# Fitting an antibody to a charged site

How does an antibody grip a surface where acidic and basic side chains lie side by side among leucines? Each charge it buries gives up water and needs a partner in return. The target here is a head-tail connector protein from Alphaproteobacteria, and the binder is an antibody Fv. All structures and outcomes below come from computation, not experiment.

Target: MTDLSALKLHLRLDADDTSEDTLLEAKLAAATAMARAYTGTSRTGPVRDEAILKIAAELYENREADAAPVEALRLLDPFRNWTFG

Starting design: VH: DVQLQESGPSLVKPSQTLSLTCSVTGDSISRKLWSWIRKFPGNRLEYMGYVRSKKNKGYNPSLKSRISITRDTSKNQYYLDLNSVTTEDTATYYCANLNFGYWGQGTLVTVSA VL: DIVLTQSPATLSVTPGNSVSLSCRASQSIGTYLHWYQQKSHESPRLLIKYASLSMSGIPSRFSGSGSGTDFTLSINSVETEDFGMYFCQQDSGELDTFGGGTKLEIK

In silico complex, binder last:
């Protein structure tokens, strides 16, 4: 599961520092939506969760980010377009 | 394109403070984690510490009493201060953002009497 | 402190042959292990993030594997431009650490 505490750990932010929680939750939501759009599915799993963390971290650290980082997309590729679609 | 450039003295006497500046161009330093790393003779790398903000800094325990890393967002720069240097602090010093793979060219600082 | 132990310290290889470089962590770091190449008089170059994810522009002959405590960088069909130092780095704990490096040199 990707959540706020996992994102803070990934970014090396203090768990007790809640000053940016609303921003970080918005980045997680955006990252989840990007993963869904890229794969065409909402299936969960450890690999998808890791990709979402990487996307959310990119969106947080790079104000001009407009795409998921390549390493996140590579994690999502096995799930892409394999549904009955 | 993002570039990092170290600047500061190349020669420092023992017991003095080593002060270096990293100038970052092509991106804002806000929200990103900015590090200092040094490479000793013999190719050993040592992570010295990082700064993201006043509340989010970390220092290598072996240096904690001597090191300070600070930033100035208006200049888009961050800094290393290493107090009470000895000849064992002779190294090539790099500024870096390891998450994005950005490194400066490195600057050799020699500590000798 | 999370200690990263790289082995061997030096690898001598004839171009065209394949090699594997080892990095072992003193405690589990999940996949928070990254690989760098550093040639003489150059800054380190990030090759692999998160144990196995090659950076854009890195030749396909480089690949990474592992999780937890044991990690490997593989170079298939080593080329002359590949000689130099290789470092692993972790960012799982409070502070980053680097391995001691492996020197890849011509046999």
């Amino acid at each position: 599961m990707t959540d706020l505490s996992a994102l803070k750990l990934h970014l090396r932010l203090d768990a007790d520092d809640t000053s940016e929680d609303t921003l970080l939750e918005a980045k997680l939501a955006a990252a989840t939506a990007m993963a869904r759009a890229y794969t065409g599915t909402s299936r969960t799993g450890p690999v998808r969760d890791e990709a979402i963390l990487k996307i959310a971290a990119e969106l947080y650290e790079n104000r001009e980010a407009d795409a998921a980082p390549v390493e996140a997309l590579r994690l999502l590729d096995p799930f892409r377009n394999w549904t009955f679609g | 394109d993002v570039q990092l450039q170290e600047s500061g003295p190349s020669l420092v006497k023992p017991s003095q403070t080593l002060s270096l500046t990293c100038s970052v161009t092509g991106d804002s330093i806000s929200r990103k984690l900015w590090s200092w790393i040094r490479k000793f003779p013999g190719n050993r790398l040592e992570y010295m510490g990082y700064v993201r903000s006043k509340k989010n800094k970390g220092y290598n325990p072996s240096l904690k009493s001597r090191i300070s890393i600070t930033r100035d967002t208006s200049k888009n720069q961050y800094y290393l201060d290493l107090n009470s240097v000895t000849t064992e602090d002779t190294a090539t010093y790099y500024c870096a953002n390891l998450n994005f793979g950005y490194w400066g060219q490195g600057t050799l600082v020699t500590v000798s009497a | 402190d999370i200690v990263l132990t790289q082995s061997p310290a030096t690898l001598s290889v004839t171009p065209g042959n394949s090699v594997s470089l080892s990095c072992r962590a003193s405690q589990s770091i999940g996949t928070y292990l990254h690989w760098y190449q550093q040639k003489s008089h150059e800054s380190p170059r990030l090759l692999i993030k998160y144990a196995s994810l090659s950076m854009s522009g890195i030749p396909s002959r480089f690949s990474g594997s592992g999780s937890g405590t044991d990690f490997t960088l593989s170079i298939n069909s080593v080329e002359t431009e590949d000689f130099g130092m290789y470092f692993c780095q972790q960012d799982s704990g409070e502070l980053d650490t680097f391995g001691g490096g492996t020197k890849l040199e011509i046999k």

Binder residues are marked VH or VL and numbered sequentially along each chain; unmarked residues are the target's. Each trial modifies the baseline, the best design so far, which is replaced only when bettered.

## 1. VH R31→M / VL D91→N

VH R31 hydrogen-bonds to the Y60 backbone, near the like charges of K27 and R63. The VL D91 backbone hydrogen-bonds to R12. Are these changes expected to increase affinity?

Result: No; a decrease is expected. No reliable pose emerges, so contacts cannot show which change is responsible.

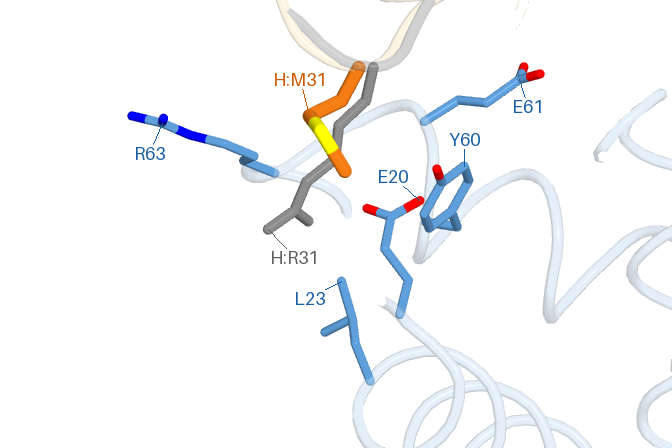
VH R31→M is shown with target E20, L23, Y60, E61 and R63 (old side chain gray, new orange, target blue). Each close-up shows one of several predicted models, with close polar atoms joined by dashes; some don't hold up in repeat predictions, and the text doesn't count them.

## 2. VH K55→S / VL S54→T

VH K55 grazes D14, and the VL S54 backbone hydrogen-bonds to R74. Is predicted binding up, down or flat?

Result: Flat. Both contacts persist, though VH Y50 stops resting against R12. Threonine probably serves because the bond uses the backbone.

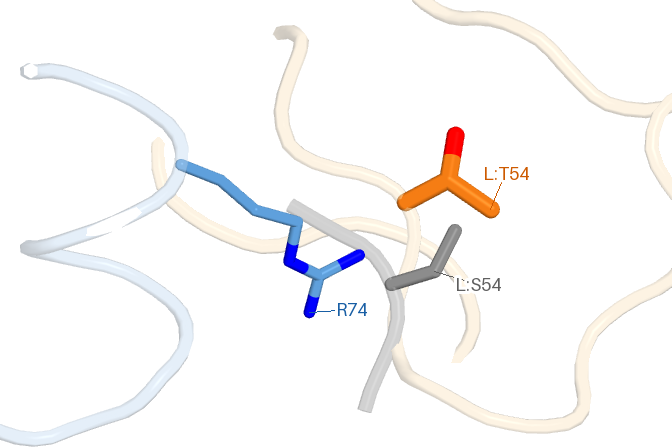
VL S54→T is shown with target R74.

## 3. VL K49→H

Framework residue VL K49 forms a salt bridge with E71. Could histidine boost affinity?

Result: No, predicted binding stays level. Histidine only brushes E71, and VH N99 loses its hydrogen bond to E61. Neither original interaction seems essential.

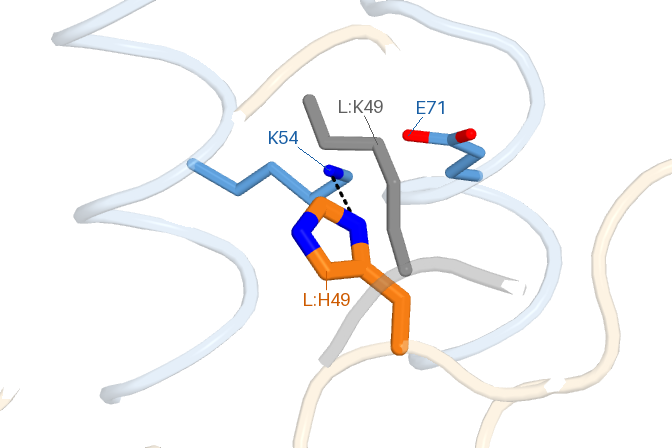
VL K49→H is shown with target K54 and E71.

## 4. VL S54→D / VL M55→E

In CDR-L2, VL S54 bonds to R74 through its backbone, while VL M55 scarcely reaches it. Should these changes be avoided?

Result: Not necessarily; they are predicted to be neutral. Neither acid keeps a steady target contact, and VH F100 leaves E58. Nearby opposite charges do not guarantee a salt bridge.

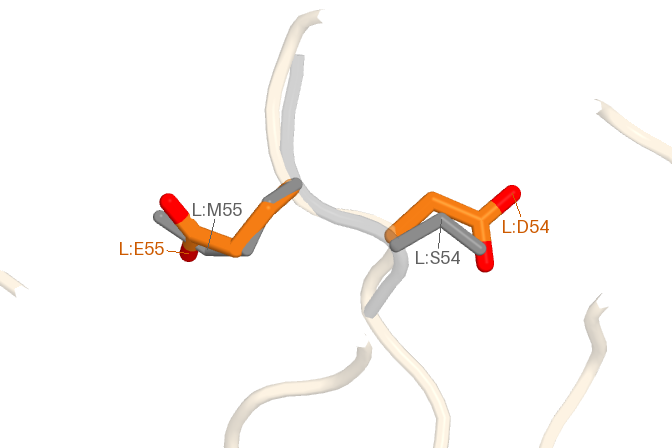
VL S54→D / VL M55→E is shown with the old binder laid onto the new pose and no target residue close enough to draw.

## 5. VH Y50→F / VL S92→G

VH Y50 lies against R12, which VL S92 only skims. How does this pair look for binding?

Result: Unremarkable, with predicted binding about unchanged. Phenylalanine keeps the packing, suggesting that the ring suffices, while glycine makes no steady contact. Packing gained at L11, L13 and R74 may offset lost packing at H10 and the lost VL D91 bond to R12.

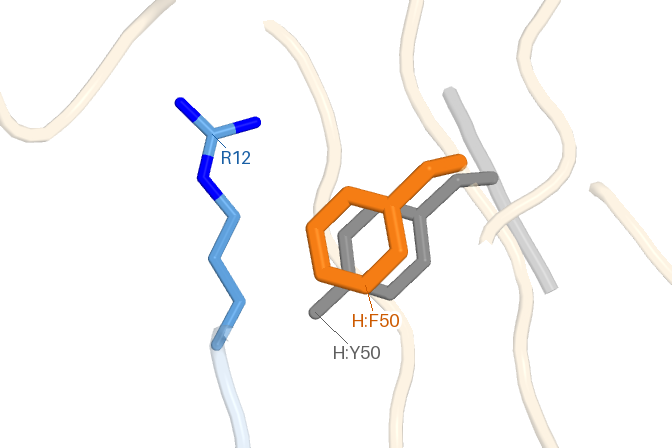
VH Y50→F is shown with target R12.

## 6. VL Y32→L / VL D96→T

VL Y32 hydrogen-bonds to H10, and VL D96 forms a salt bridge with R12. Do these changes favor or disfavor binding?

Result: They disfavor it in the prediction, which yields no trustworthy pose. Leucine cannot supply the hydrogen bond, nor threonine the charge; either loss could matter.

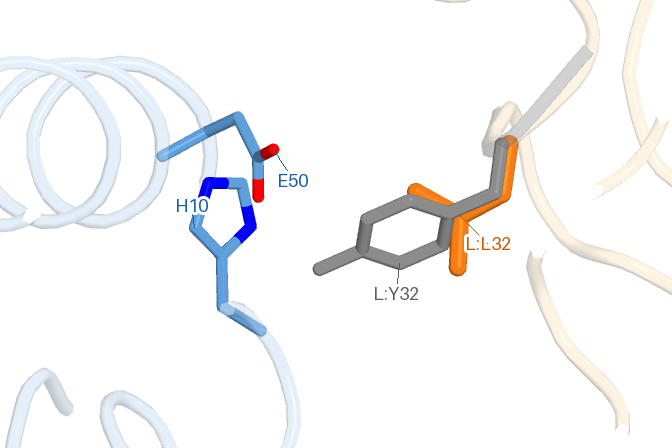
VL Y32→L, laid onto the baseline's pose, is shown with target H10 and E50.

## 7. VH R52→E / VH K55→L / VL Y50→H

VH R52 pairs with E61, bonds to the L11 backbone and touches L13. VH K55 grazes D14, while VL Y50 bonds to H10 and leans on K54. Are these changes expected to increase affinity?

Result: No; a decrease is expected. The pose is uncertain. Repulsion between the new glutamate and E61 is plausible, but that change is not tested alone.

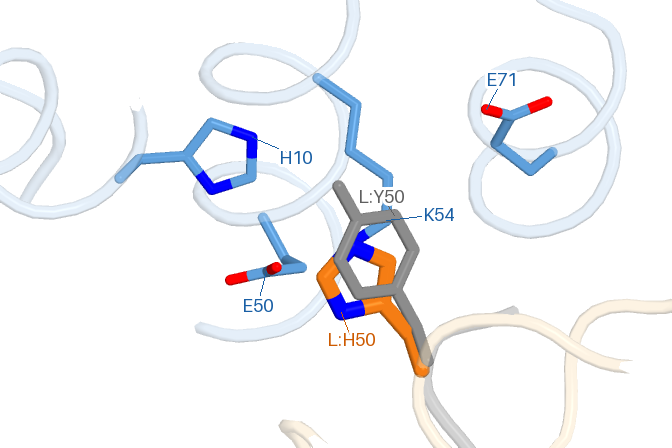
VL Y50→H, laid onto the baseline's pose, is shown with target H10, E50, K54 and E71.

## 8. VH R31→S / VH L33→I / VL L95→V

VH R31 lies against Y60 and R63. VH L33 rests on R12, which VL L95 just reaches. Is predicted binding up, down or flat?

Result: Down, with no dependable pose. As in trial 1, VH R31 is replaced, hinting that its contacts outweigh the nearby like charges, though both trials include other changes.

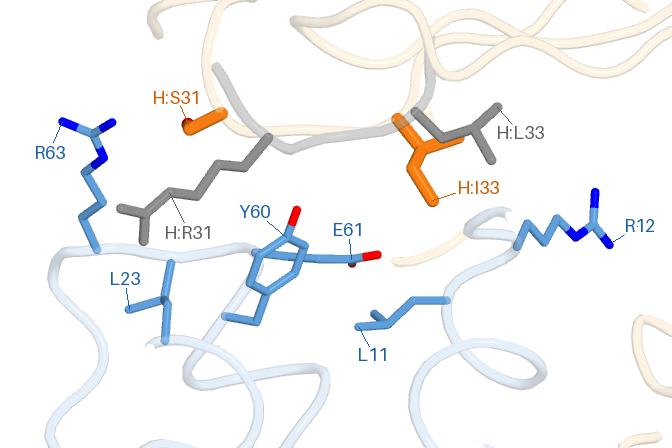
VH R31→S / VH L33→I is shown with target L11, R12, L23, Y60, E61 and R63.

## 9. VL L53→I

VL L53, in CDR-L2, nestles against K54, E71 and L75. Could isoleucine boost affinity?

Result: Yes, a boost is predicted, and this becomes the baseline. Isoleucine meets E71 and R74, while VL K49 and VL Y50 gain packing against E71. Branching nearer the backbone probably fits this helical patch better.

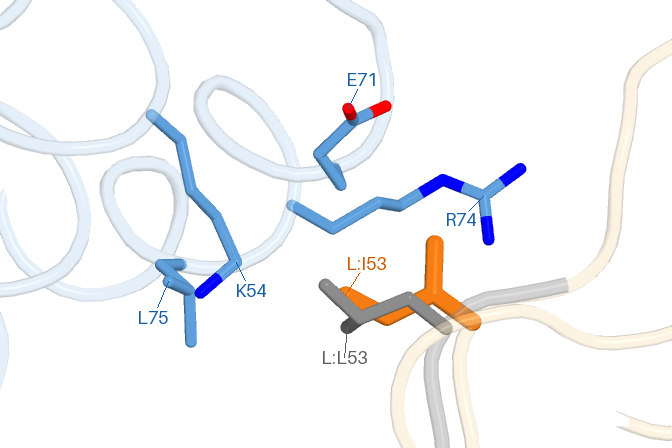
VL L53→I is shown with target K54, E71, R74 and L75.

## 10. VH R52→P / VL I53→E / VL D91→S

VH R52 engages L11, L13 and E61, VL I53 sits against E71 and R74, and the VL D91 backbone bonds to R12. Should these changes be avoided?

Result: Yes, together they sharply reduce predicted binding. No pose is convincing. Proline cannot replace arginine's polar contacts, and glutamate may repel E71, but their shares are unknown.

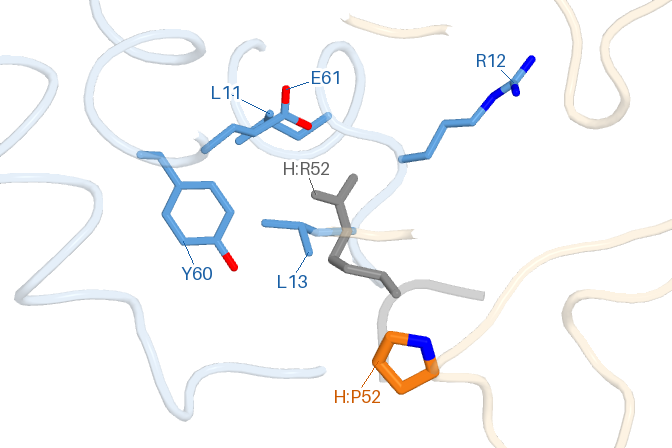
VH R52→P, laid onto the baseline's pose, is shown with target L11, R12, L13, Y60 and E61.

## 11. VH G58→R / VH N99→K

VH G58, in CDR-H2, has no steady target contact, while VH N99, in CDR-H3, hydrogen-bonds to E61. How does this pair look for binding?

Result: Promising: predicted binding improves, and both changes join the baseline. Arginine forms a salt bridge with D14, and lysine with E61. VH Y50 regains R12, and VL Y32 adds a hydrogen bond to E50. Long cationic side chains likely suit these acids, though neither change earns separate credit.

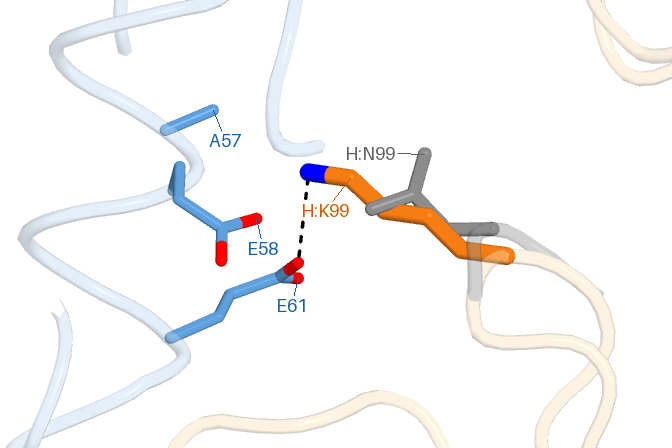
VH N99→K is shown with target A57, E58 and E61.

## 12. VH K32→L / VL Y32→F

VH K32 lies along E61 and bonds to its backbone. VL Y32 both rests against and hydrogen-bonds to H10 and E50. Do these changes favor or disfavor binding?

Result: They strongly disfavor predicted binding, and the pose is unresolved. Both remove a polar tip while keeping bulk, suggesting that at least one tip matters.

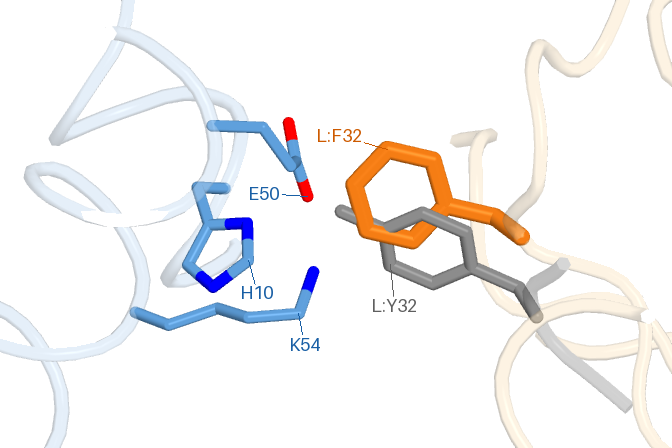
VL Y32→F is shown with target H10, E50 and K54.

## 13. VH L33→W / VL K49→R / VL D96→Y

VH L33 now only skims L11, R12 and E61. VL K49 forms a salt bridge with E71, and VL D96 with R12. Are these changes expected to increase affinity?

Result: No; a large decrease is expected. Tryptophan presses against L11, R12, L13, Y60 and E61, arginine keeps the E71 bridge, and tyrosine hydrogen-bonds to R12. VH R31 and VH R52 lose their bonds to the target backbone and pair with E20. Crowding by tryptophan, or the lost R12 salt bridge, may outweigh the added contacts.

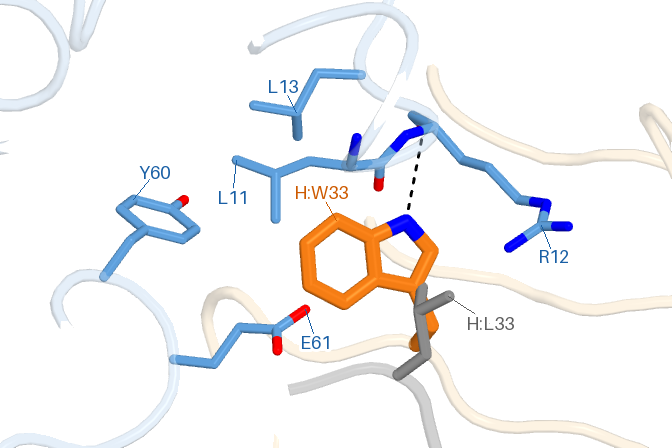
VH L33→W is shown with target L11, R12, L13, Y60 and E61.

## 14. VH S30→G / VL D91→S / VL S92→K

VH S30 brushes E61 and R63. In CDR-L3, the VL D91 backbone bonds to R12, which VL S92 grazes. Is predicted binding up, down or flat?

Result: Up, and all three changes enter the baseline. Glycine makes no steady contact, serine keeps the backbone bond, and lysine only grazes R12, which explains little. The gain may be indirect: VH Y50 now bonds to the R12 backbone, VH R52 meets Y60 and VH N56 meets L13, although some packing at E61 and E71 is lost.

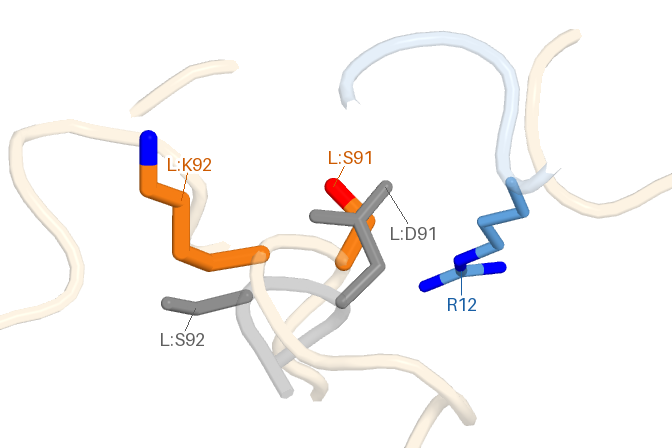
VL D91→S / VL S92→K is shown with target R12.

## 15. VH Y50→F / VL E94→D

VH Y50 rests on R12 and bonds to its backbone, while VL E94 bonds to R12 through its own backbone. Could these changes boost affinity?

Result: No, predicted binding stays level. Aspartate keeps its backbone bond, and phenylalanine keeps only the packing. As in trial 5, the hydroxyl appears dispensable.

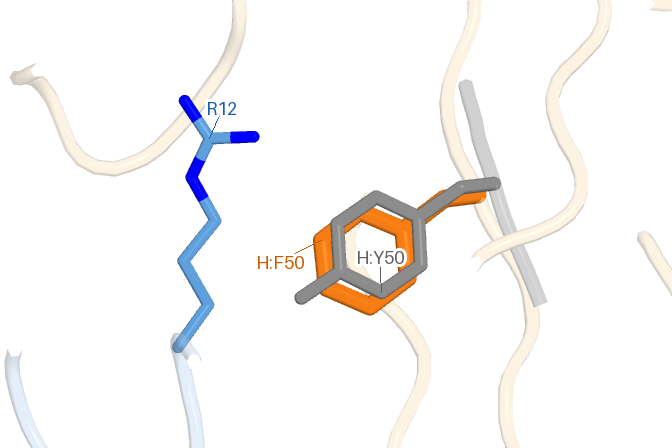
VH Y50→F is shown with target R12.

## What this target wants

The best design, from trial 14, carries VH S30→G / VH G58→R / VH N99→K / VL L53→I / VL D91→S / VL S92→K. It is predicted to bind far better than the start, with moderate confidence in its interface.

Final design: VH: DVQLQESGPSLVKPSQTLSLTCSVTGDSIGRKLWSWIRKFPGNRLEYMGYVRSKKNKRYNPSLKSRISITRDTSKNQYYLDLNSVTTEDTATYYCANLKFGYWGQGTLVTVSA VL: DIVLTQSPATLSVTPGNSVSLSCRASQSIGTYLHWYQQKSHESPRLLIKYASISMSGIPSRFSGSGSGTDFTLSINSVETEDFGMYFCQQSKGELDTFGGGTKLEIK

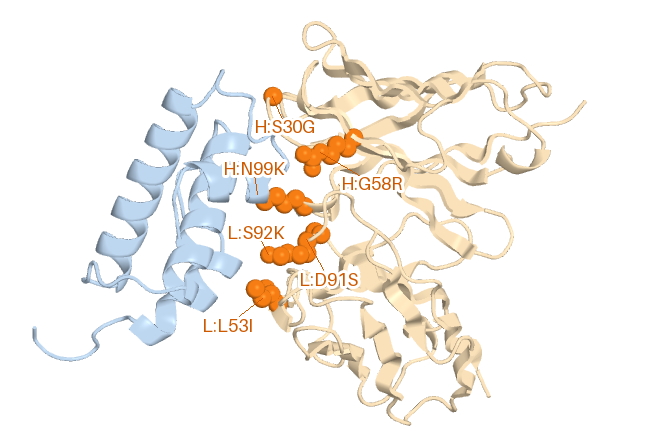
The final complex shows the target in pale blue, the binder in pale orange and the changed side chains as orange spheres.

The predictions favor long cationic side chains facing the target's acids: VH R52 and VH K99 at E61, and VH R58 at D14. They favor surrounding R12 with an acid at VL 96, an aromatic ring at VH 50 and the CDR-L3 backbone. Against V70, E71 and R74, they prefer isoleucine to leucine at VL 53, the only gain traced to a single change. The salt bridge from VL K49 appears optional.

The warnings all come from combined changes and remain tentative. The predictions favor retaining VH R31, VH K32 and VL Y32, and they argue against glutamate or proline at VH 52, tryptophan at VH 33, an acid at VL 53 and loss of the charge at VL 96.